Interviewer: The target is a galectin-4-like protein from Dendropsophus ebraccatus.

Target sequence: MMAKNHKSDQQEKTSPEAAMTLYASKGPYEAIFAANFGVYQSVTIIGHIPEDSNGLTVNLIKSKTCEIYHHLRIRLDENRTVRNSYLNGSWGIENWDTPVTGFERGKDFMMEIKNEGAGVSVYGNGIFSFSFNHRKPFNEIDTVQLSGDCKFYSLQF

Starting binder: MTRIEEYKNDKGWLIIVAEDDEEKVKAFLSYGGKYEQLENKTLEELKKIAKEKGFKLQPVFYLE

This is the structural model for those sequences.
Amino acid sequence: MMAKNHKSDQQEKTSPEAAMTLYASKGPYEAIFAANFGVYQSVTIIGHIPEDSNGLTVNLIKSKTCEIYHHLRIRLDENRTVRNSYLNGSWGIENWDTPVTGFERGKDFMMEIKNEGAGVSVYGNGIFSFSFNHRKPFNEIDTVQLSGDCKFYSLQF
Amino acid sequence: MTRIEEYKNDKGWLIIVAEDDEEKVKAFLSYGGKYEQLENKTLEELKKIAKEKGFKLQPVFYLE
């Protein structure tokens, strides 16, 4: 049973960078950034993609408004990556025609989402996969959500 | 049951993933800007790597 979605308050003034251990399960998971998602900072996700996985989704959001600044979806069953936003009450124009690179069924993965200033770059196991421009100021992003057909081991930021 | 230990410092991190009773575990290492997956290591070998790299064990947090 998943608890009602509410912002985690467990950032308890710990170390300057936080790492979170996940239960090696599909999620969904949600975590609040320990610090701002600034230029050249990254969200790193460690996990495993089963042989029959359809993919995974990462959302970067402003929790106060539930706006999705980056909706990043890897569709392994369709060999495509999907990027969009949900801002001001509507979905934006979807980027959908990029093949999947860096993420494979049956393999462990390290996904890095790096803020480049103009947008994010996503890497799978160190290999560039796709990018997506910021459609609103990135300093308002405070939360990451994970879901999909994979096991999630760790979330680092 | 899967147990996960996380180690890090300012130069990198090591994530260790151990299944029940398995002597050999898997791990994910980033150090000096290079990433690699480590397989067929014992937990003892991985903790030695963490010590050699100066990594510190991180508190365990989990999300609901």

Designer: Every structure and effect described here is computed, not measured.

Interviewer: Does E6T/I15L/Y35Q/E39D hurt or help binding?

Designer: It hurts badly in the prediction, so the starting binder remains the reference. There, E6 hydrogen-bonds to the target's T21 and S154, and Y35 rests against its M110 and N125. I15 only grazes the target, and E39 lies near the target's like-charged D108. The variant has no reliable modelled placement, so no single mutation can be blamed.

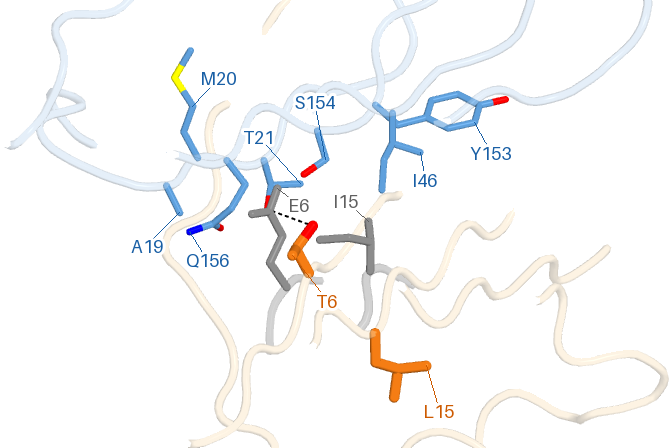
E6T and I15L near the target's T21, I46 and S154, with old side chains gray, new ones orange and target residues blue. Only one of the repeated predictions is pictured each time, with dashes for its possible hydrogen bonds; the text counts only contacts that most of the models share.

Interviewer: Does E6D/I15V/K26L/E39K make a better or a worse binder?

Designer: A worse one, as modelled. D6 keeps both hydrogen bonds, V15 settles against the target's I46 and S154, and K39 removes the like-charge pairing. But leucine cannot replace K26's salt bridge to target D108 or its hydrogen bond to target Y153, a loss that may outweigh the gains.

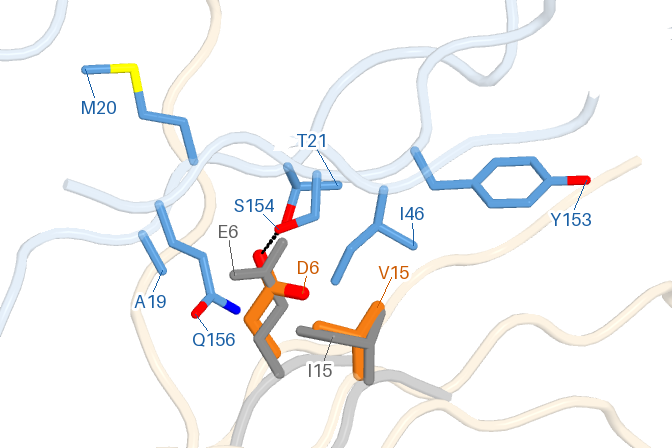
E6D and I15V with the target's T21, I46 and S154.

Interviewer: After F61Y, does the binder attach better?

Designer: Yes, it is predicted to, and this becomes the reference. F61, in the binder's fifth strand, lay against target M20 and paired its backbone with target T21. Y61 instead meets the target's Y23 and hydrogen-bonds to the backbone of its Y153. The added hydroxyl plausibly offers a new anchor. The binder also shifts, forming a salt bridge from its E19 to target K151.

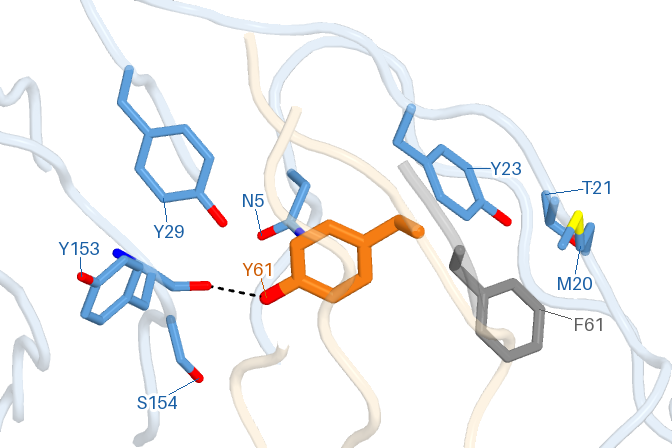
F61Y with the target's M20, T21, Y23 and Y153.

Interviewer: Does I4S/E6N/I15Q/V17T weaken binding?

Designer: Yes, according to the prediction. All four sit in the binder's first two strands. S4 gives up I4's contact with target Y153, although T17 keeps V17's. N6 loses the hydrogen bond to target S154, while Q15 gains one. The binder moves and loses its Y61 hydrogen bond. Three nonpolar side chains turning polar may suit this face poorly.

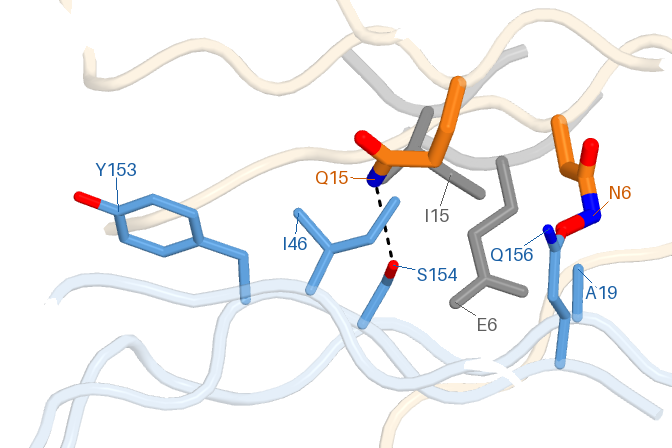
E6N and I15Q with the target's A19, I46, S154 and Q156.

Interviewer: Does W13F/I15V leave the target bound more firmly than the reference does?

Designer: Yes, more firmly in the model, and both mutations carry forward. On the second strand, F13 keeps tryptophan's contacts with the target's T44, I46 and Q156 and adds M110. V15 reaches target I46 and Q156 as well as S154. Smaller nonpolar side chains may let the sheet sit closer, though neither is tested alone.

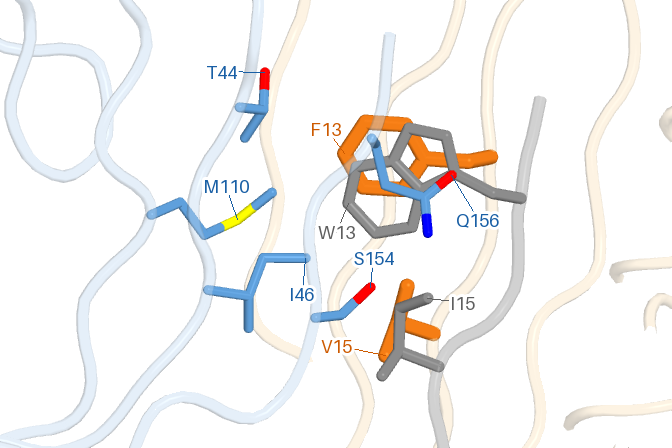
W13F and I15V with the target's T44, I46, M110, S154 and Q156.

Interviewer: Suppose Q58H/E64R were present. Would the binder be poorer?

Designer: Yes, it is predicted to be poorer. Binder position 58 has no lasting target contact either way. At the binder's tail, E64 grazes target S25, whereas R64 lies against target H6. These contacts do not explain the decline.

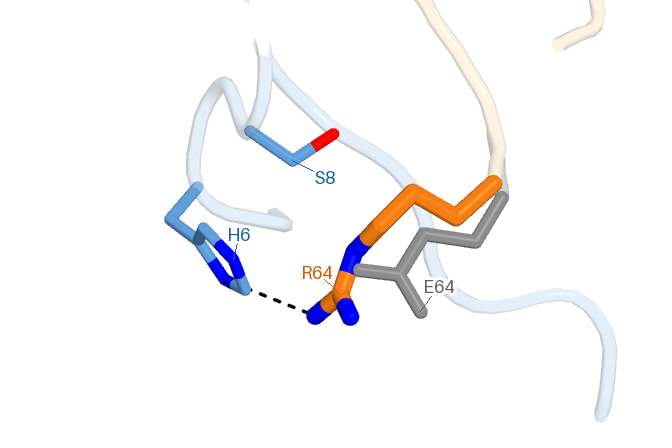
E64R near the target's H6 and S8, with the old binder overlaid on the new pose.

Interviewer: Does Q37K/E64D help or hurt?

Designer: Neither, in the prediction, so the reference stands. On the fourth strand, K37 trades glutamine's hydrogen bond to target N125 for a salt bridge with target D108. D64 has no stable contact. As the binder shifts, its F28 leaves target M110 and its Y35 leaves target E112, perhaps cancelling the benefit of the charge pair.

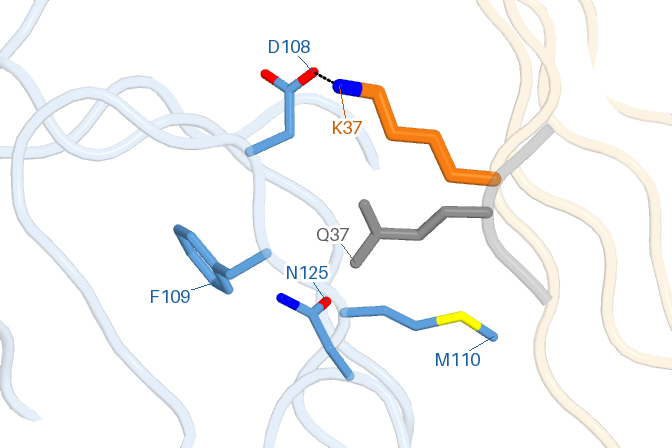
Q37K with the target's D108, M110 and N125.

Interviewer: Is the binder better or worse with Y61V/L63M?

Designer: Its predicted binding is worse. V61 loses tyrosine's hydrogen bond to target Y153 and returns to the target's M20 and T21. L63 lay against target Y23 and Y153, while M63 reaches a patch including M20, L22 and Y29. The binder slides toward its starting arrangement, which seems less favorable despite methionine's many neighbors.

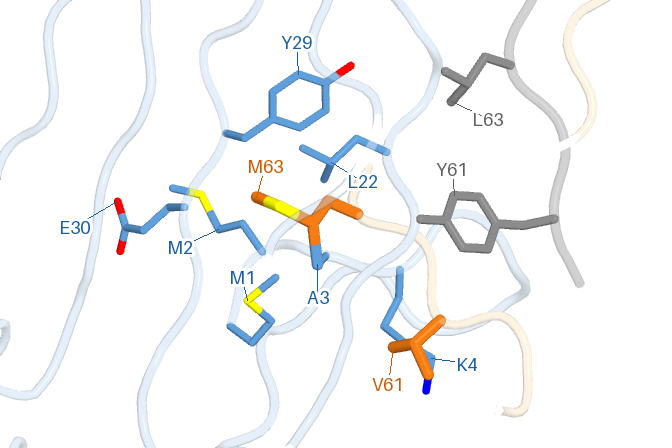
L63M and Y61V near the target's M1, L22, Y29 and E30, with the old binder overlaid on the new pose.

Interviewer: With I4V/L63I, does it attach better?

Designer: No, the model has it attaching about as before, and neither mutation is kept. The shorter V4 only brushes target Y153, where I4 made full contact. I63 stays on that tyrosine but leaves target Y23. These modest packing losses appear tolerable.

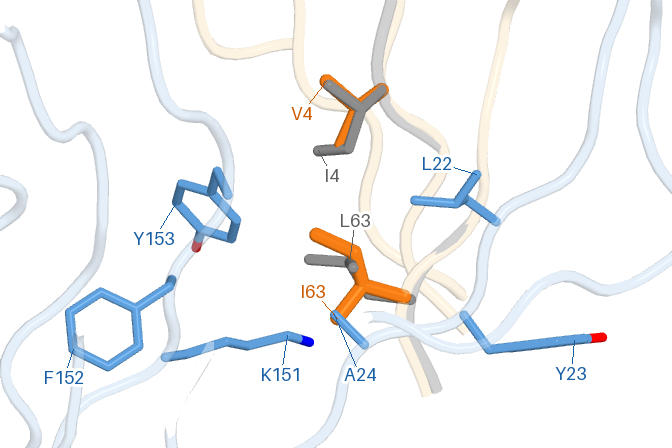
L63I and I4V near the target's Y23, K151 and Y153, with the old binder overlaid on the new pose.

Interviewer: Does L63M alone weaken binding?

Designer: Yes, it weakens predicted binding. Methionine leaves the target's Y23 and Y153 for M20, and the binder's Y61 loses its hydrogen bond. Contacts from the starting arrangement return, so L63M can cause that slide without Y61V. A branched side chain may hold this strand in place better than a flexible, unbranched one.

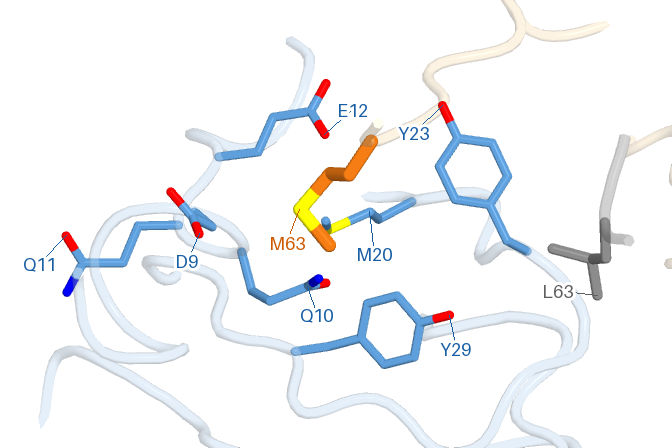
L63M near the target's Q11, M20, Y23 and Y29, with the old binder overlaid on the new pose.

Interviewer: Is the target held more firmly with P59N/L63I?

Designer: Yes, the computed hold is firmer, and this is the new reference. P59 grazed target M20, and N59 has no consistent contact. I63 keeps target Y153 and swaps Y23 for K151, which also gains a backbone hydrogen bond with the binder's E64. Removing proline may free the fifth strand to adjust. L63I gave no gain alongside I4V, so it cannot simply take the credit.

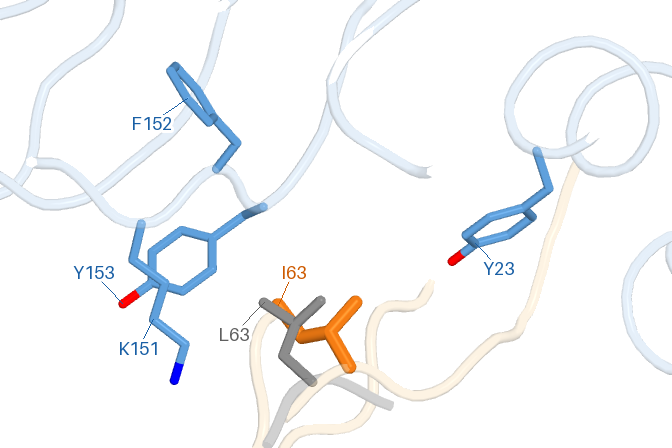
L63I with the target's Y23, K151 and Y153.

Interviewer: Would K8R/S30L/Y35A/E64D make the binder poorer?

Designer: No, it is predicted to be better, and all four carry forward. R8 keeps lysine's hydrogen bond to the backbone of target F157 and adds one to Q156. L30 brushes target T44 and M110, while A35 keeps M110 but gives up tyrosine's contacts with T44 and E112. D64 leaves target K151 to pair backbones with Y23 and hydrogen-bond to S25. That may secure the tail, but it evidently depends on context, since D64 found no partner alongside Q37K.

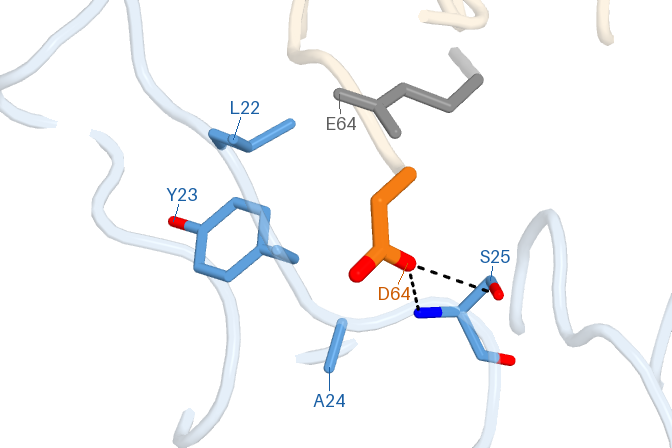
E64D with the target's L22, Y23, A24 and S25.

Interviewer: Does T2K/Y62N hurt or help?

Designer: It hurts in the prediction. Y62 lay against the target's M20 and L22 and paired its backbone with T21 and Y23, like an extra strand of the target's sheet. N62 keeps none of this. K2 reaches target Y153 but brings a positive charge near K151, which T2 merely grazed. Lost pairing and repulsion could both contribute.

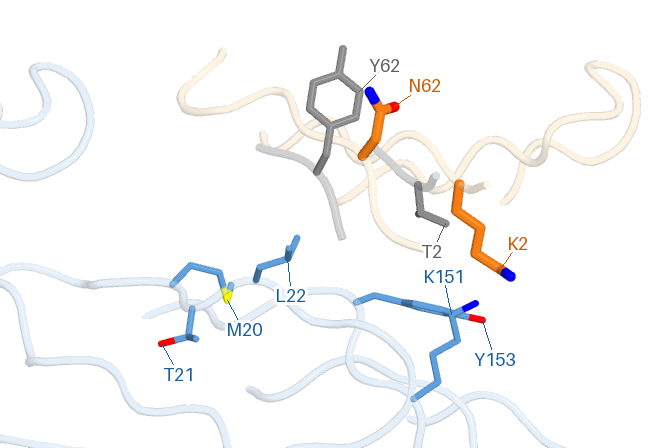
Y62N and T2K with the target's M20, T21, L22, K151 and Y153.

Interviewer: Does E36R give a better or a worse binder?

Designer: Neither; predicted binding stays comparable, and E36 remains. Both side chains at this fourth-strand position only skim target M110, so the charge reversal probably has little to act on.

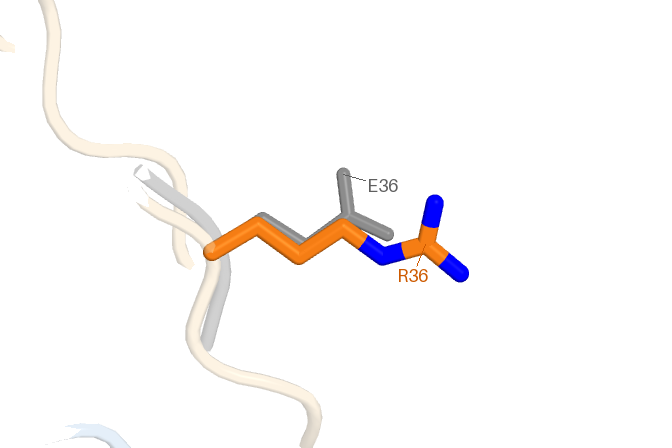
E36R, with no target residue near enough to be drawn.

Interviewer: After K26N/L57S, does the binder attach better?

Designer: No, less well in the model. Position 57 has no sustained target contact before or after. On the third strand, N26 hydrogen-bonds to target D108 but loses lysine's salt bridge and its reach to target Y153. The binder's F28 also leaves that tyrosine. Together with the K26L variant, this suggests that lysine's length and charge both matter.

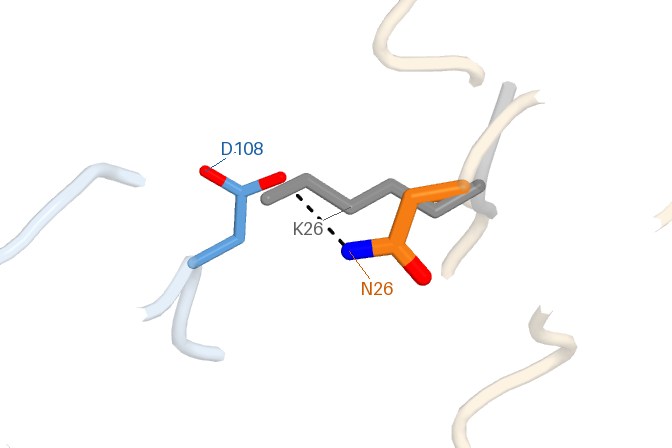
K26N beside the target's D108, with the old binder overlaid on the new pose.

Interviewer: Does F28L weaken binding?

Designer: Yes, predicted binding falls sharply. F28, on the third strand, lies against the target's I46, D108, M110 and Y153. With leucine, no dependable placement emerges. Since this is the only mutation, the likely reading is that the patch needs a broad ring, and being nonpolar is not enough.

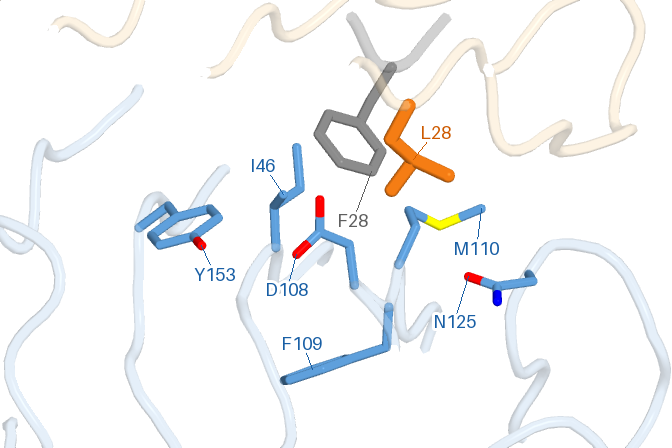
F28L with the target's I46, D108, M110 and Y153.

Interviewer: Does E19D/L29I/E36Q/Q37E leave the target bound more firmly?

Designer: No, much less firmly, as computed. D19 loses a faint contact with the target's K151 and Y153, and positions 29 and 36 still just skim target M110. E37 loses glutamine's hydrogen bond to target N125 and places a negative charge against D108. That repulsion is the likeliest cause, consistent with lysine being tolerated there, though no variant isolates it.

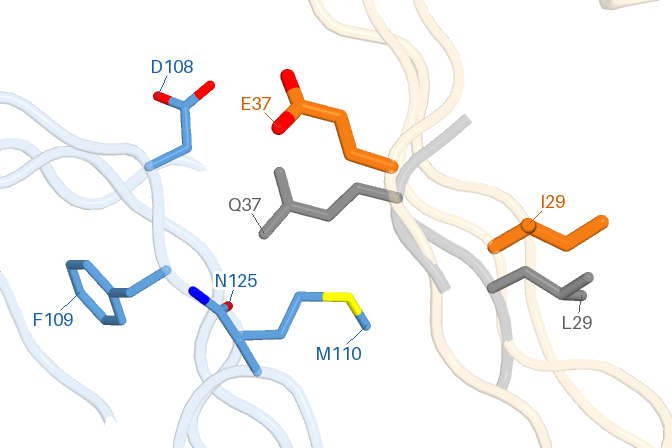
Q37E and L29I with the target's D108, M110 and N125.

Interviewer: Suppose L30M were present. Would the binder be poorer?

Designer: No, about as good in the prediction, and L30 stays. Leucine brushes the target's T44 and M110, while methionine makes fuller contact with M110. This third-strand position seems peripheral enough to accept either.

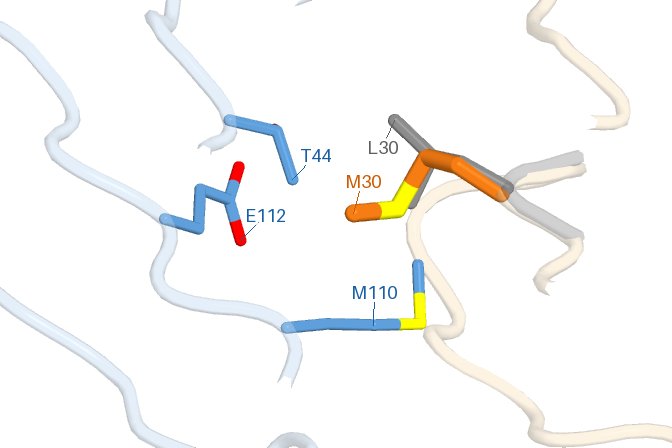
L30M with the target's T44, M110 and E112.

Interviewer: Does F13N/D64T help or hurt?

Designer: It hurts predicted binding greatly. The small, polar N13 retains only target Q156, losing phenylalanine's contacts with T44, I46 and M110. T64 rests on target A24 without aspartate's hydrogen bonds to Y23 and S25. The binder shifts, and either loss could account for the drop.

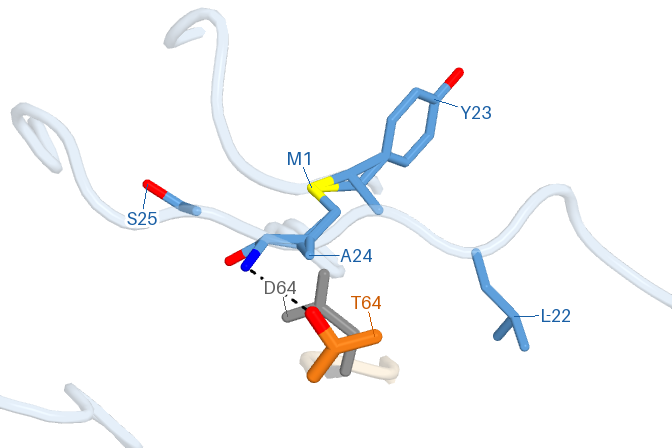
D64T with the target's Y23, A24 and S25.

Interviewer: Which design is best overall?

Designer: The one combining F61Y, W13F/I15V, P59N/L63I and K8R/S30L/Y35A/E64D. Its predicted binding is far better than the starting binder's, and its interface is modelled with confidence.

Final binder: MTRIEEYRNDKGFLVIVAEDDEEKVKAFLLYGGKAEQLENKTLEELKKIAKEKGFKLQNVYYID

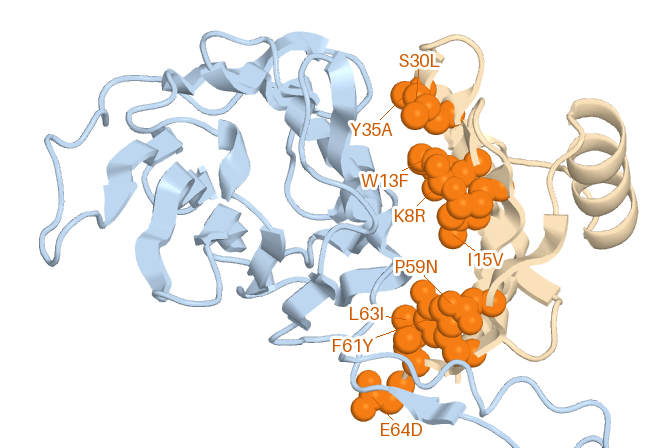
The final complex, with the target pale blue, the binder pale orange and side chains that differ from the start as orange spheres.

Interviewer: What does this target want from a binder?

Designer: The predictions favor a sheet that covers the target's I46, M110 and Y153 with nonpolar side chains. On the binder, that means aromatic rings at 28 and 13, with compact branched residues at 4, 15 and 17. The evidence is most direct for F28.

Around that core, they favor well-matched polar partners. The binder's K26 bridges target D108 and Y153, its Q37 meets target N125, and its E6 and R8 engage the target's S154, Q156 and F157.

Along the fifth strand, they favor Y61 bonding to the backbone of target Y153, and isoleucine or leucine at 63. The binder's Y62 and D64 pair with the target's backbone at T21 and Y23. Binder positions 30 and 36 appear more forgiving.

The predictions argue against leucine at binder position 28 and methionine at 63. Less certainly, because these mutations come in groups, they disfavor replacing K26, putting small polar residues at 13 or 62, and placing like charges beside the target's D108 or K151.